# Variants of a minibinder against UPF0102 protein GWN71_30010

The target is the bacterial UPF0102 protein GWN71_30010.

Target sequence: MARAHDLGRRGEELAAAYLRSRGWRILDRNWRFHHKELDLVAERDGVVAFVEVKARTGTGAHPLEAITAAKRRELGVAARGWIARRGRAGASYRFDAVTVTRRAGRVRLEHVPDAWRL

Starting binder sequence: MSKLEERINKIVEFYRIAKSLNREQRERLARELGELAEEEGDEKLKRVAEEMLRNKDDPEMFANLITGIFAEKPGSDEELEKMLSIARRVKGL

Here is the predicted structure of the unmutated complex.
């Protein structure tokens, strides 16, 4: 429990660093709304992305397949809560993912833009 | 601890060391990573190291650029160990 939580924070730290290196500004990290949590909220060029960070050992399945319909609904509730409190006039909103995978002694970090919509 | 967790922890350690360096150390790290890139024939690491060198006056961006090594193409565990070893030595750890 605590170790898995710490891994999530470390993965999020890398994801935030990567997004910053690509010109994104990190608006929030681990933002909570009614027991639901947004991993990262990032902005670039009028786009606000709610970014889910996933880490998986490569077994063939893409990491995004682990984000269930139920999880997407939870993230949607949290995202609408964030928009109501901190939203920006004229901004576009979307969900992105950052995945970290390891296979055959190699590690890949991938930003998947526009992974799903509100 | 899974192998993925172990690798993530090492990349985070490398990132945090890089972020903690002073200007002289950042320049040294970028140059040594460039040398490693030549030895390994790793064009991505070479480009990232060059970009890091250009950003030696911006500690946060300098460290953030490291993540580009693992974007798009997988970075090998062996190469990560060499990079981390260099960073530890530059810091004096």
């Amino acid at each position: 429990m605590a170790r898995a939580h710490d891994l999530g924070r470390r993965g999020e730290e890398l994801a935030a660093a990567y997004l910053r290196s690509r010109g994104w500004r990190i608006l929030d990290r681990n933002w909570r709304f009614h027991h639901k949590e947004l991993d990262l909220v990032a902005e670039r060029d009028g786009v606000v992305a709610f970014v889910e960070v996933k880490a998986r050992t490569g077994t063939g399945a893409h990491p995004l397949e682990a984000i269930t319909a139920a999880k997407r609904r939870e993230l949607g509730v949290a995202a609408r809560g964030w928009i109501a409190r901190r939203g920006r006039a004229g901004a576009s909103y979307r969900f992105d993912a950052v995945t970290v995978t390891r296979r055959a002694g190699r590690v890949r970090l991938e930003h998947v833009p526009d992974a799903w919509r509100l | 601890m899974s192998k993925l967790e172990e690798r993530i922890n090492k990349i985070v350690e490398f990132y945090r060391i890089a972020k903690s360096l002073n200007r002289e150390q950042r320049e040294r790290l970028a140059r040594e990573l460039g040398e490693l890139a030549e030895e390994e024939g790793d064009e991505k690491l070479k480009r990232v190291a060059e970009e890091m060198l250009r950003n030696k006056d911006d500690p946060e961006m300098f460290a953030n650029l490291i993540t580009g090594i693992f974007a798009e193409k997988p970075g090998s565990d062996e190469e990560l160990e060499k990079m981390l070893s260099i960073a530890r030595r530059v810091k004096g750890l």

All structures and binding outcomes here come from prediction, and none has been measured.

## p.Tyr15Phe/p.Phe70Ser

With p.Tyr15Phe/p.Phe70Ser, the design ranks far worse than the start, which remains the incumbent. Binder Tyr15, on helix 1, lies against target Glu13 and Ala17, while binder Phe70, on helix 4, makes a main-chain hydrogen bond with target Leu109. The variant cannot be placed reliably on the target. Serine could make the same backbone bond, so losing the ring may instead unsettle helix 4, though neither swap is tested alone.

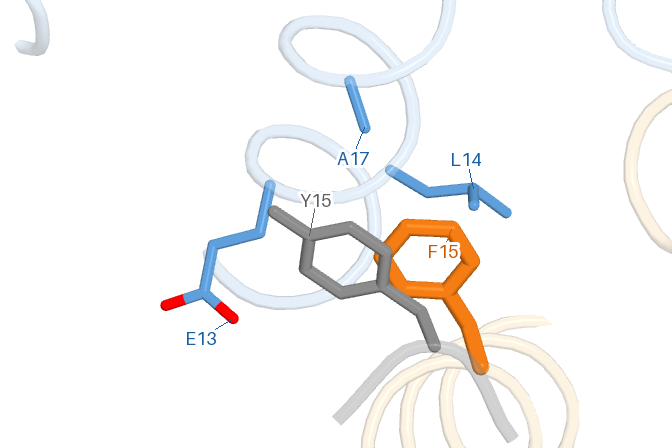
The p.Tyr15Phe swap, with the old side chain in gray, the new one in orange, and target Glu13, Leu14 and Ala17 in blue. These views use one predicted model apiece and draw its polar contacts as dashes; the text follows the consensus of the predictions, so the two can differ.

## p.Asn64Tyr/p.Leu65Phe

Predicted affinity is much lower for p.Asn64Tyr/p.Leu65Phe. In the incumbent, Asn64 on helix 4 rests against target Ala17 and Ser21, and binder Leu65 just grazes that serine. No convincing complex emerges after the swaps. Small target side chains let the helices approach closely, so there is probably little room for an added aromatic ring.

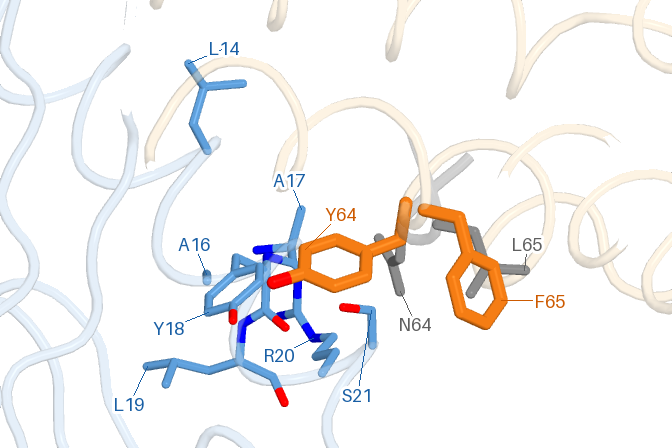
The p.Asn64Tyr/p.Leu65Phe variant laid onto the incumbent's pose, beside target Ala17, Tyr18 and Ser21.

## p.Asn9Leu/p.Tyr15Phe

The pair p.Asn9Leu/p.Tyr15Phe ranks worse than the incumbent. Binder Leu9 still touches target Arg10 but cannot make the hydrogen bond that asparagine provides, whereas binder Phe15 keeps the packing against target Glu13 and Ala17. Farther away, binder Gly75 loses its backbone bond to target Val107, and binder Ser76 leaves target Arg106. The missing hydrogen bonds may explain the decline. Because Phe15 is compatible with a bound model here, suspicion for the first design's result falls more on p.Phe70Ser.

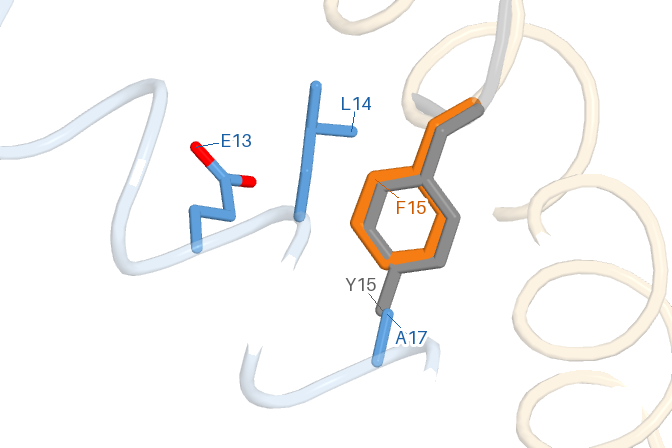
Binder p.Tyr15Phe opposite target Glu13, Leu14 and Ala17.

## p.Glu5Asp/p.Asp77Gly

Combining p.Glu5Asp/p.Asp77Gly is predicted to be very harmful. Binder Glu5 normally leans on target Leu7. Binder Asp77, on helix 5, forms a salt bridge with target Arg102 and a backbone hydrogen bond with target Gly105. The variant has no dependable placement from which to read new contacts. Aspartate shortens the reach at position 5 and glycine adds flexibility at 77, and either could weaken its helix.

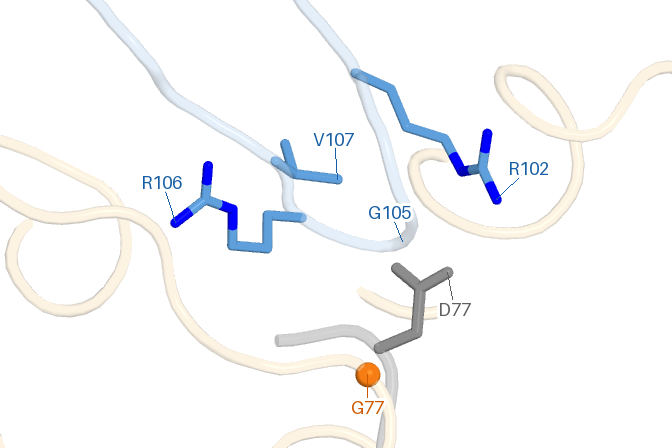
Binder p.Asp77Gly near target Arg102 and Gly105.

## p.Leu4Met/p.Asp77Thr

The design carrying p.Leu4Met/p.Asp77Thr ranks far worse. The incumbent's Leu4 nestles among target Ala55, Arg56 and Arg102, and its Asp77 pairs with that same Arg102. Methionine is more flexible than leucine and threonine has no charge, so both swaps alter the arginine's surroundings. The binding geometry becomes uncertain, and the two effects cannot be separated.

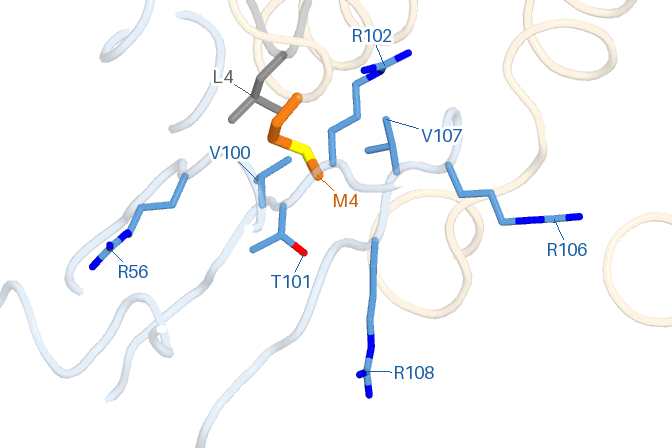
Binder p.Leu4Met superimposed on the incumbent's pose, with target Arg56, Val100 and Arg102.

## p.Glu5Arg/p.Arg16Tyr

After p.Glu5Arg/p.Arg16Tyr, predicted affinity is much lower. Binder Arg5 keeps the contact with target Leu7 and reaches target Arg3, while binder Met1 also settles against that leucine. However, the salt bridge from binder Arg16 to target Glu13 gives way to a glancing tyrosine contact. Binder Tyr15 also leaves that glutamate, and binder Ser76 leaves target Arg106. Losing a charge pair while adding positive charge near a target arginine plausibly outweighs the new packing.

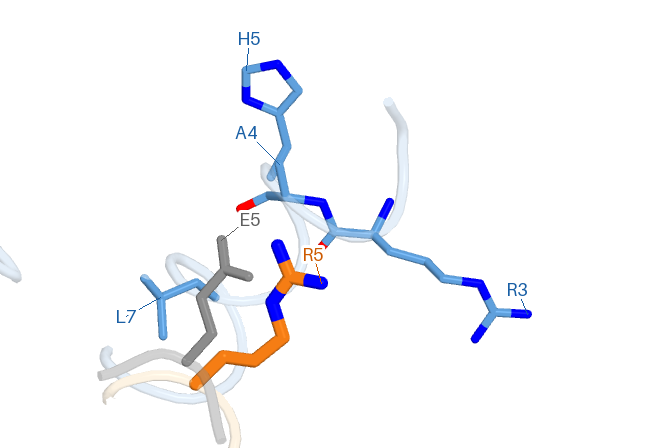
Binder p.Glu5Arg alongside target Arg3 and Leu7.

## p.Thr67Lys/p.Asp77Gln

The swaps p.Thr67Lys/p.Asp77Gln are predicted to do considerable harm. Binder Thr67 sits against target Ala17 and Tyr18, where a long, charged lysine may be hard to accommodate. Glutamine at binder position 77 removes the charge that pairs with target Arg102. These remain chemical inferences, since the variant yields no trustworthy bound arrangement.

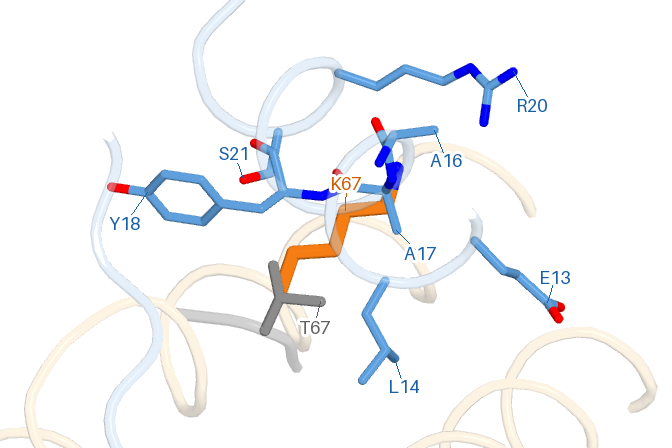
Binder p.Thr67Lys overlaid on the incumbent's pose, near target Leu14, Ala17 and Tyr18.

## p.Ile11Asn/p.Thr67Glu

With p.Ile11Asn/p.Thr67Glu, the design again ranks far worse. In the incumbent, Ile11 meets target Leu14 and Val107, and Thr67 covers nearby target Ala17 and Tyr18. The model no longer settles on a clear interface. An amide and a carboxylate would have to shed water against a largely nonpolar surface, a likely cost at either position.

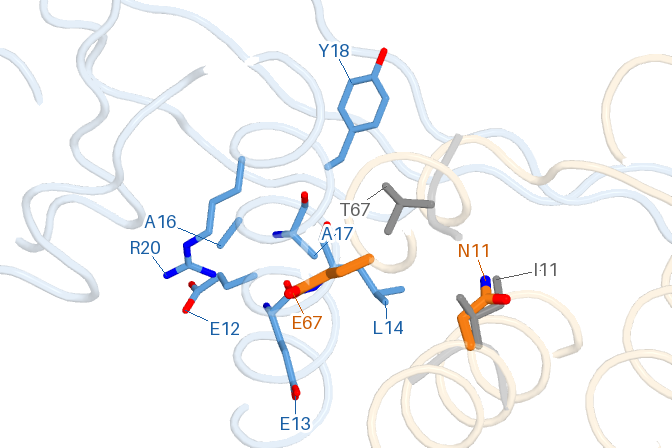
Binder p.Ile11Asn/p.Thr67Glu placed in the incumbent's pose, facing target Leu14, Ala17 and Tyr18.

## p.Glu5Asp/p.Thr67Leu

Predicted affinity for p.Glu5Asp/p.Thr67Leu is far lower than the incumbent's. The contacts at stake are binder Glu5 with target Leu7 and binder Thr67 with target Ala17 and Tyr18, and the variant's docking is too uncertain to show what replaces them. Leucine is uncharged, so size or shape may matter at position 67 as well. The aspartate, already part of another poorly ranked design, could equally be responsible.

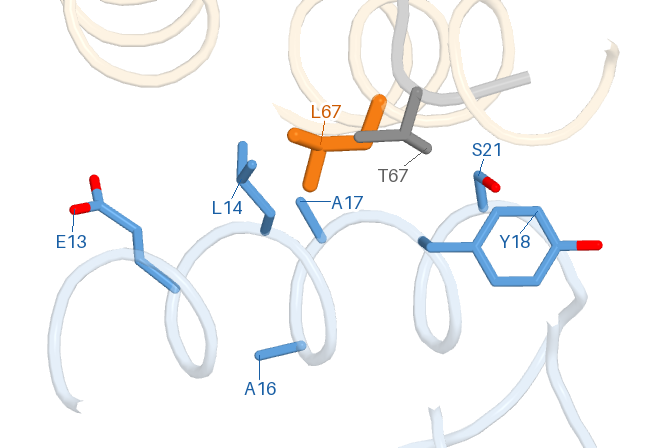
Binder p.Thr67Leu mapped onto the incumbent's pose, beside target Ala17 and Tyr18.

## p.Ile11Phe/p.Met61Thr

The combination p.Ile11Phe/p.Met61Thr is predicted to be strongly harmful. Binder Ile11 fits between target Leu14 and Val107, and binder Met61 lies on target Ser21. The swaps leave no credible bound model. Phenylalanine preserves the hydrophobic character but may be too bulky for the slot, while threonine has less reach than methionine and suits a helix less well.

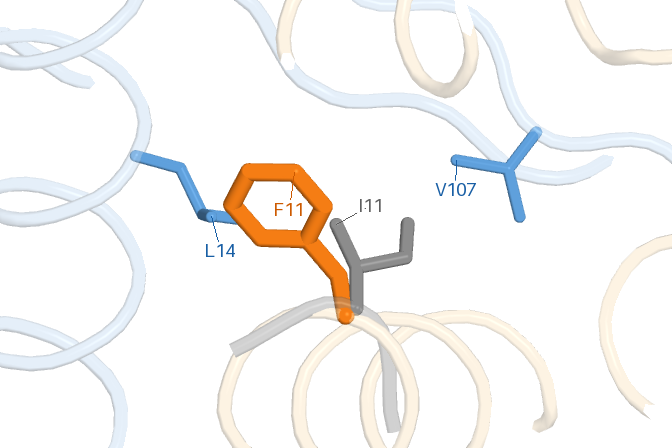
Binder p.Ile11Phe set onto the incumbent's pose, with target Leu14 and Val107.

## p.Lys3Arg/p.Pro74Gln

Introducing p.Lys3Arg/p.Pro74Gln makes the design rank far worse. Binder Arg3 touches target Arg102 as lysine does, but now brings the positive charges close together. In the binder loop, Gln74 retains proline's contacts with target Arg106 and Arg108, adds a backbone hydrogen bond with the former and touches target Val107. Binder Ser76 loses its hold on target Arg106. Charge repulsion, or the loss of proline's rigidity, could cost more than the added contacts return.

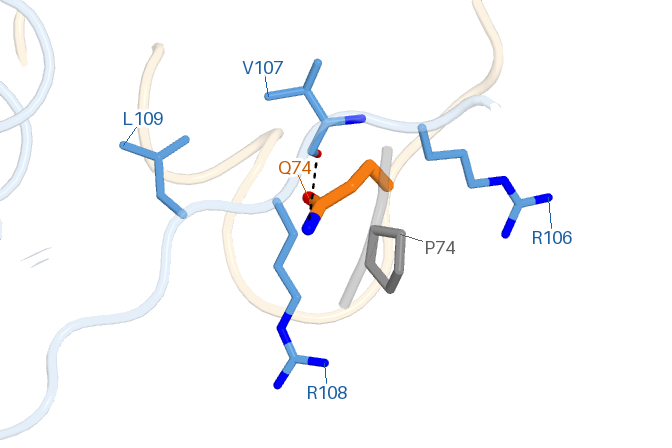
Binder p.Pro74Gln along target Arg106, Val107 and Arg108.

## p.Asn64Ser/p.Gly68Val

For p.Asn64Ser/p.Gly68Val, predicted affinity is much higher, and this design becomes the incumbent. Binder Ser64 keeps the contacts with target Ala17 and Ser21 using a smaller side chain. Binder Val68 presses against target Tyr18, which glycine scarcely reaches. Elsewhere, binder Glu60 meets target Arg20, and binder Thr67 and Phe70 gain packing against target Leu109.

A reasonable reading is that trimming one side chain and filling a gap one turn along lets helix 4 seat more snugly. The credit belongs to the pair, and both swaps carry forward.

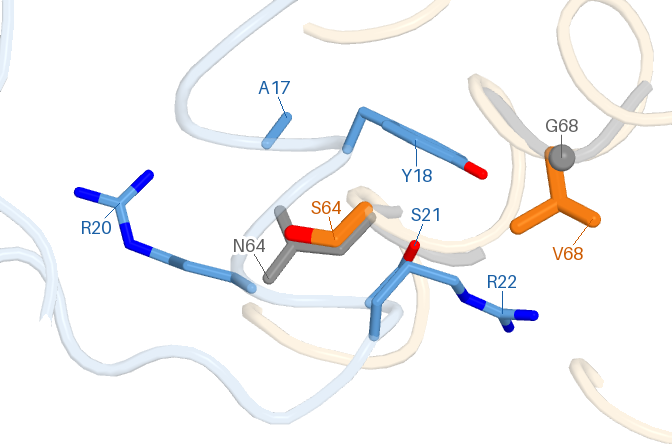
Binder p.Asn64Ser/p.Gly68Val across from target Ala17, Tyr18 and Ser21.

## p.Val12Leu/p.Ser64His

Against the new incumbent, p.Val12Leu/p.Ser64His ranks far worse. Binder Val12 ordinarily contacts target Arg10 and Leu14, and binder Ser64 faces target Ala17 and Ser21. Both swaps add bulk, and the binder's position can no longer be assigned with confidence. Histidine echoes the earlier tyrosine in suggesting that rings fit poorly at position 64, although crowding by leucine may contribute.

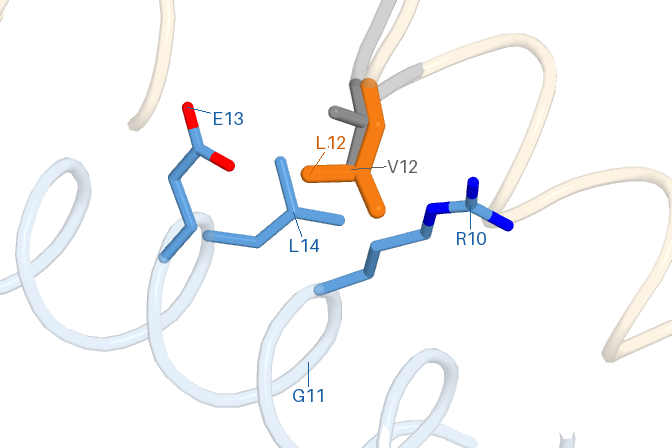
Binder p.Val12Leu laid over the incumbent's pose, near target Arg10, Gly11 and Leu14.

## p.Arg7Ala/p.Gly75Val

The pair p.Arg7Ala/p.Gly75Val is predicted to be helpful, and both swaps join the incumbent. Locally, little changes: binder Ala7 still touches target Val107, and binder Val75 keeps the main-chain bond to it. Elsewhere, binder Glu51 gains a salt bridge with target Arg22, binder Phe70 reaches target Val107, and binder Thr67 shifts from target Leu109 to Leu14. Binder Arg16 is no longer close to the like charge of target Arg10, while binder Glu60 loses packing against target Arg20.

Alanine removes positive charge near an arginine-rich surface, and valine may restrain the loop. Either could encourage this modest reseating.

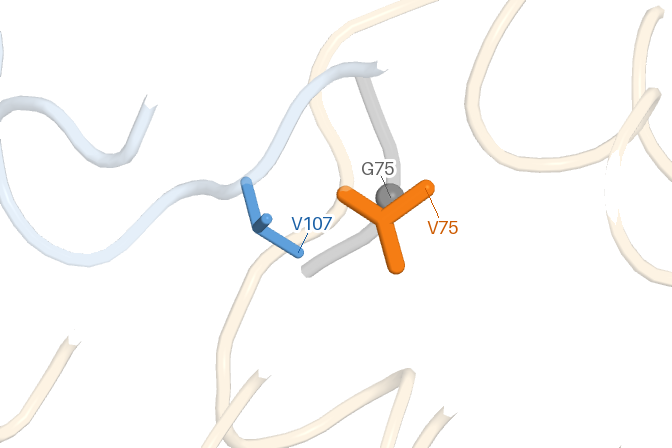
Binder p.Gly75Val next to target Val107.

## p.Pro74Glu/p.Asp77Glu

Predicted affinity is essentially unchanged by p.Pro74Glu/p.Asp77Glu, so the incumbent stays. Binder Glu74 holds the contacts with target Arg106 and Arg108 and adds a salt bridge to target Arg103. Binder Glu77 reproduces aspartate's interactions with target Arg102 and Gly105. On helix 1, however, binder Leu4 and Ala7 lose target Arg102 and Val107, respectively, and binder Arg16 again approaches target Arg10. Gains and losses may cancel, and proline appears dispensable in this setting.

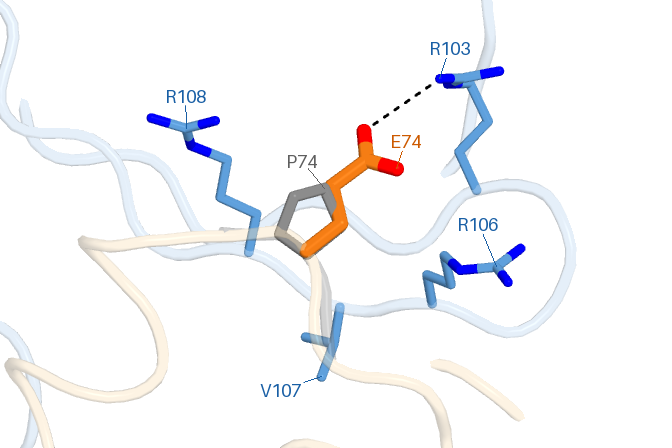
Binder p.Pro74Glu among target Arg103, Arg106 and Arg108.

## p.Glu51Arg/p.Leu65Pro

The design with p.Glu51Arg/p.Leu65Pro ranks worse. Reversing the charge at binder position 51, on helix 3, trades the salt bridge with target Arg22 for a hydrogen bond to the backbone of target Ser21. Binder Pro65, like leucine, only brushes the target, but proline can distort a helix. Consistent with that, binder Met61 leaves target Ser21 and binder Thr67 loses a hydrogen bond to the backbone of target Tyr18. Binder Val12 also parts from target Leu14. Either swap could account for the decline.

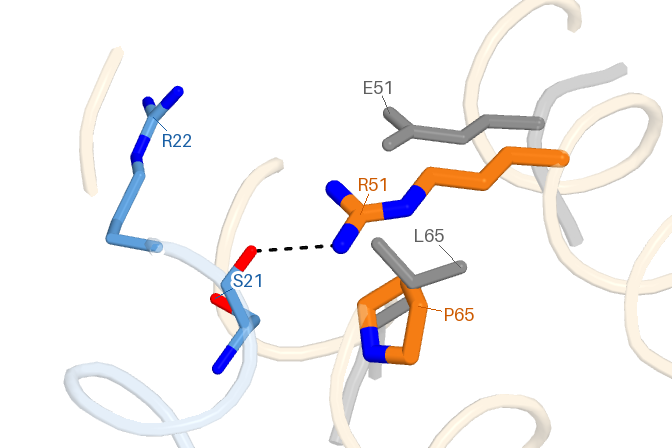
Binder p.Glu51Arg/p.Leu65Pro with target Ser21 and Arg22.

## p.Ile11Val/p.Ser64Asp

The swaps p.Ile11Val/p.Ser64Asp are predicted to be harmless, but offer no advantage and are not kept. The shorter binder Val11 retains target Leu14 and loses target Val107. Binder Asp64 stays against target Ala17 and Ser21 and adds a salt bridge to target Arg20, which also gains a hydrogen bond with binder Tyr15. Binder Ala7 and Ile8 lose target Val107 and Arg10, respectively. The new polar interactions may compensate for thinner packing along helix 1.

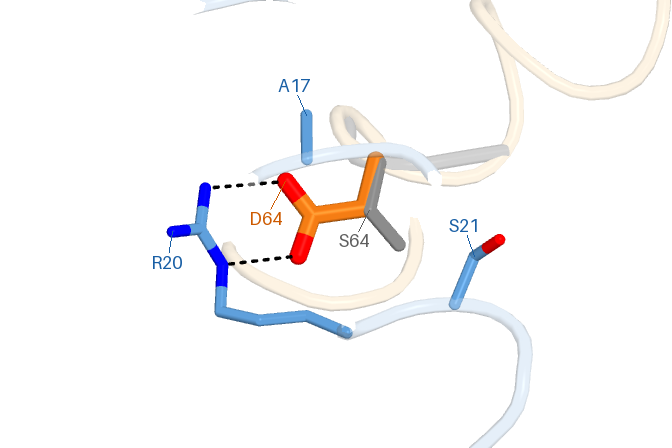
Binder p.Ser64Asp facing target Ala17, Arg20 and Ser21.

## p.Met1Glu/p.Asp77Leu

With p.Met1Glu/p.Asp77Leu, the design ranks about level with the incumbent, which is retained. The binder's first residue merely exchanges a faint contact with target Arg3 for one with target Thr57. Binder Leu77 gives up both the salt bridge to target Arg102 and the backbone bond to target Gly105. The contacts do not explain why this costs so little. Asp77 is evidently not essential in this background, which cautions against blaming it alone for the earlier poor results.

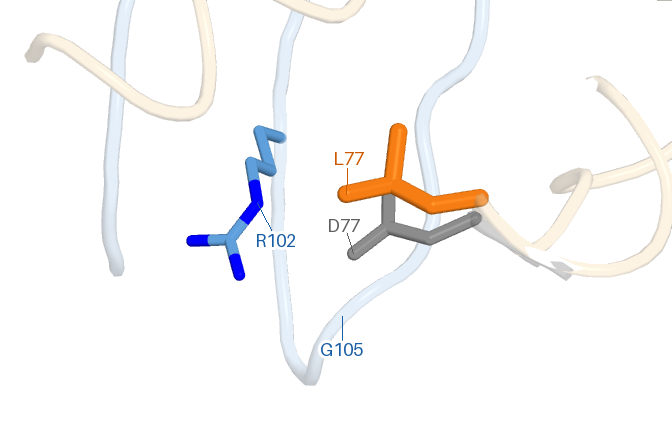
Binder p.Asp77Leu beside target Arg102 and Gly105.

## p.Glu51Asn/p.Val68Leu

The combination p.Glu51Asn/p.Val68Leu leaves predicted affinity about the same and is not carried forward. Binder Asn51 loses the salt bridge with target Arg22 and finds no lasting partner. Binder Leu68 extends beyond target Tyr18 to Ser21 and Arg22. Binder Thr67 and Phe70 regain packing against target Leu109, though the threonine leaves target Leu14 and binder Arg16 nears target Arg10 again. Broader packing plausibly offsets the missing charge pair.

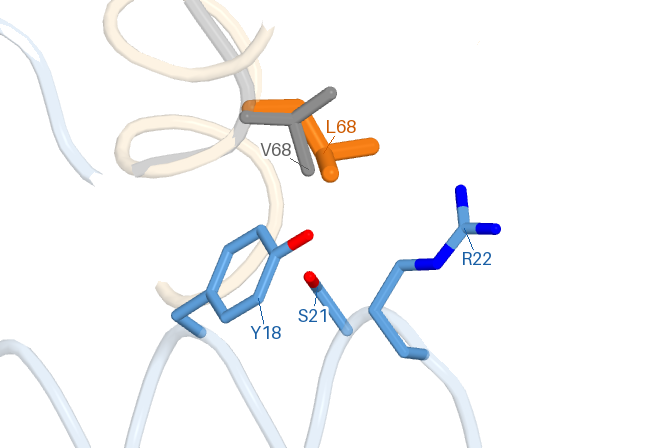
Binder p.Val68Leu with target Tyr18, Ser21 and Arg22.

## p.Arg7Ala/p.Asn64Ser/p.Gly68Val/p.Gly75Val

The best design overall carries p.Arg7Ala/p.Asn64Ser/p.Gly68Val/p.Gly75Val. It ranks far better than the start, and its interface is predicted with confidence.

Final binder sequence: MSKLEEAINKIVEFYRIAKSLNREQRERLARELGELAEEEGDEKLKRVAEEMLRNKDDPEMFASLITVIFAEKPVSDEELEKMLSIARRVKGL

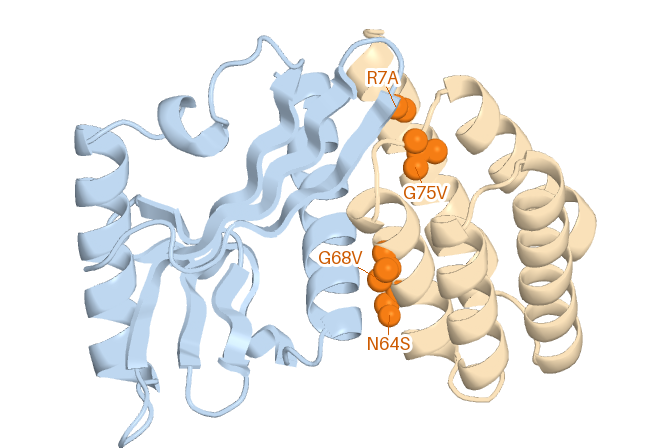
The whole final complex, with the target in pale blue, the binder in pale orange and the side chains that differ from the start as orange spheres.

The predictions favor a binder whose helix 1 presents moderately sized aliphatic residues at positions 4, 8, 11 and 12 to the surface around target Ala55, Leu7, Val100, Leu14 and Val107. Polar partners flank this stripe, with binder Asn9 meeting target Arg10 and binder Arg16 meeting target Glu13, beside an aromatic ring at binder position 15.

On helix 4, they favor a small residue such as serine or aspartate at 64, threonine at 67, valine or leucine at 68 to cover target Tyr18, and phenylalanine at 70. Backbone bonds from binder positions 70 and 75 engage the target strand at Leu109 and Val107. Acidic residues at binder positions 51, 60 and 77 complement target Arg22, Arg20 and Arg102, although the bridges from 51 and 77 can each be lost in some combinations.

Because every swap comes paired with another, the warnings are inferences. The predictions argue against rings at binder positions 11 and 64, a polar residue at 11, longer side chains at 67, proline within helix 4, and positive charge brought close to the target's arginines.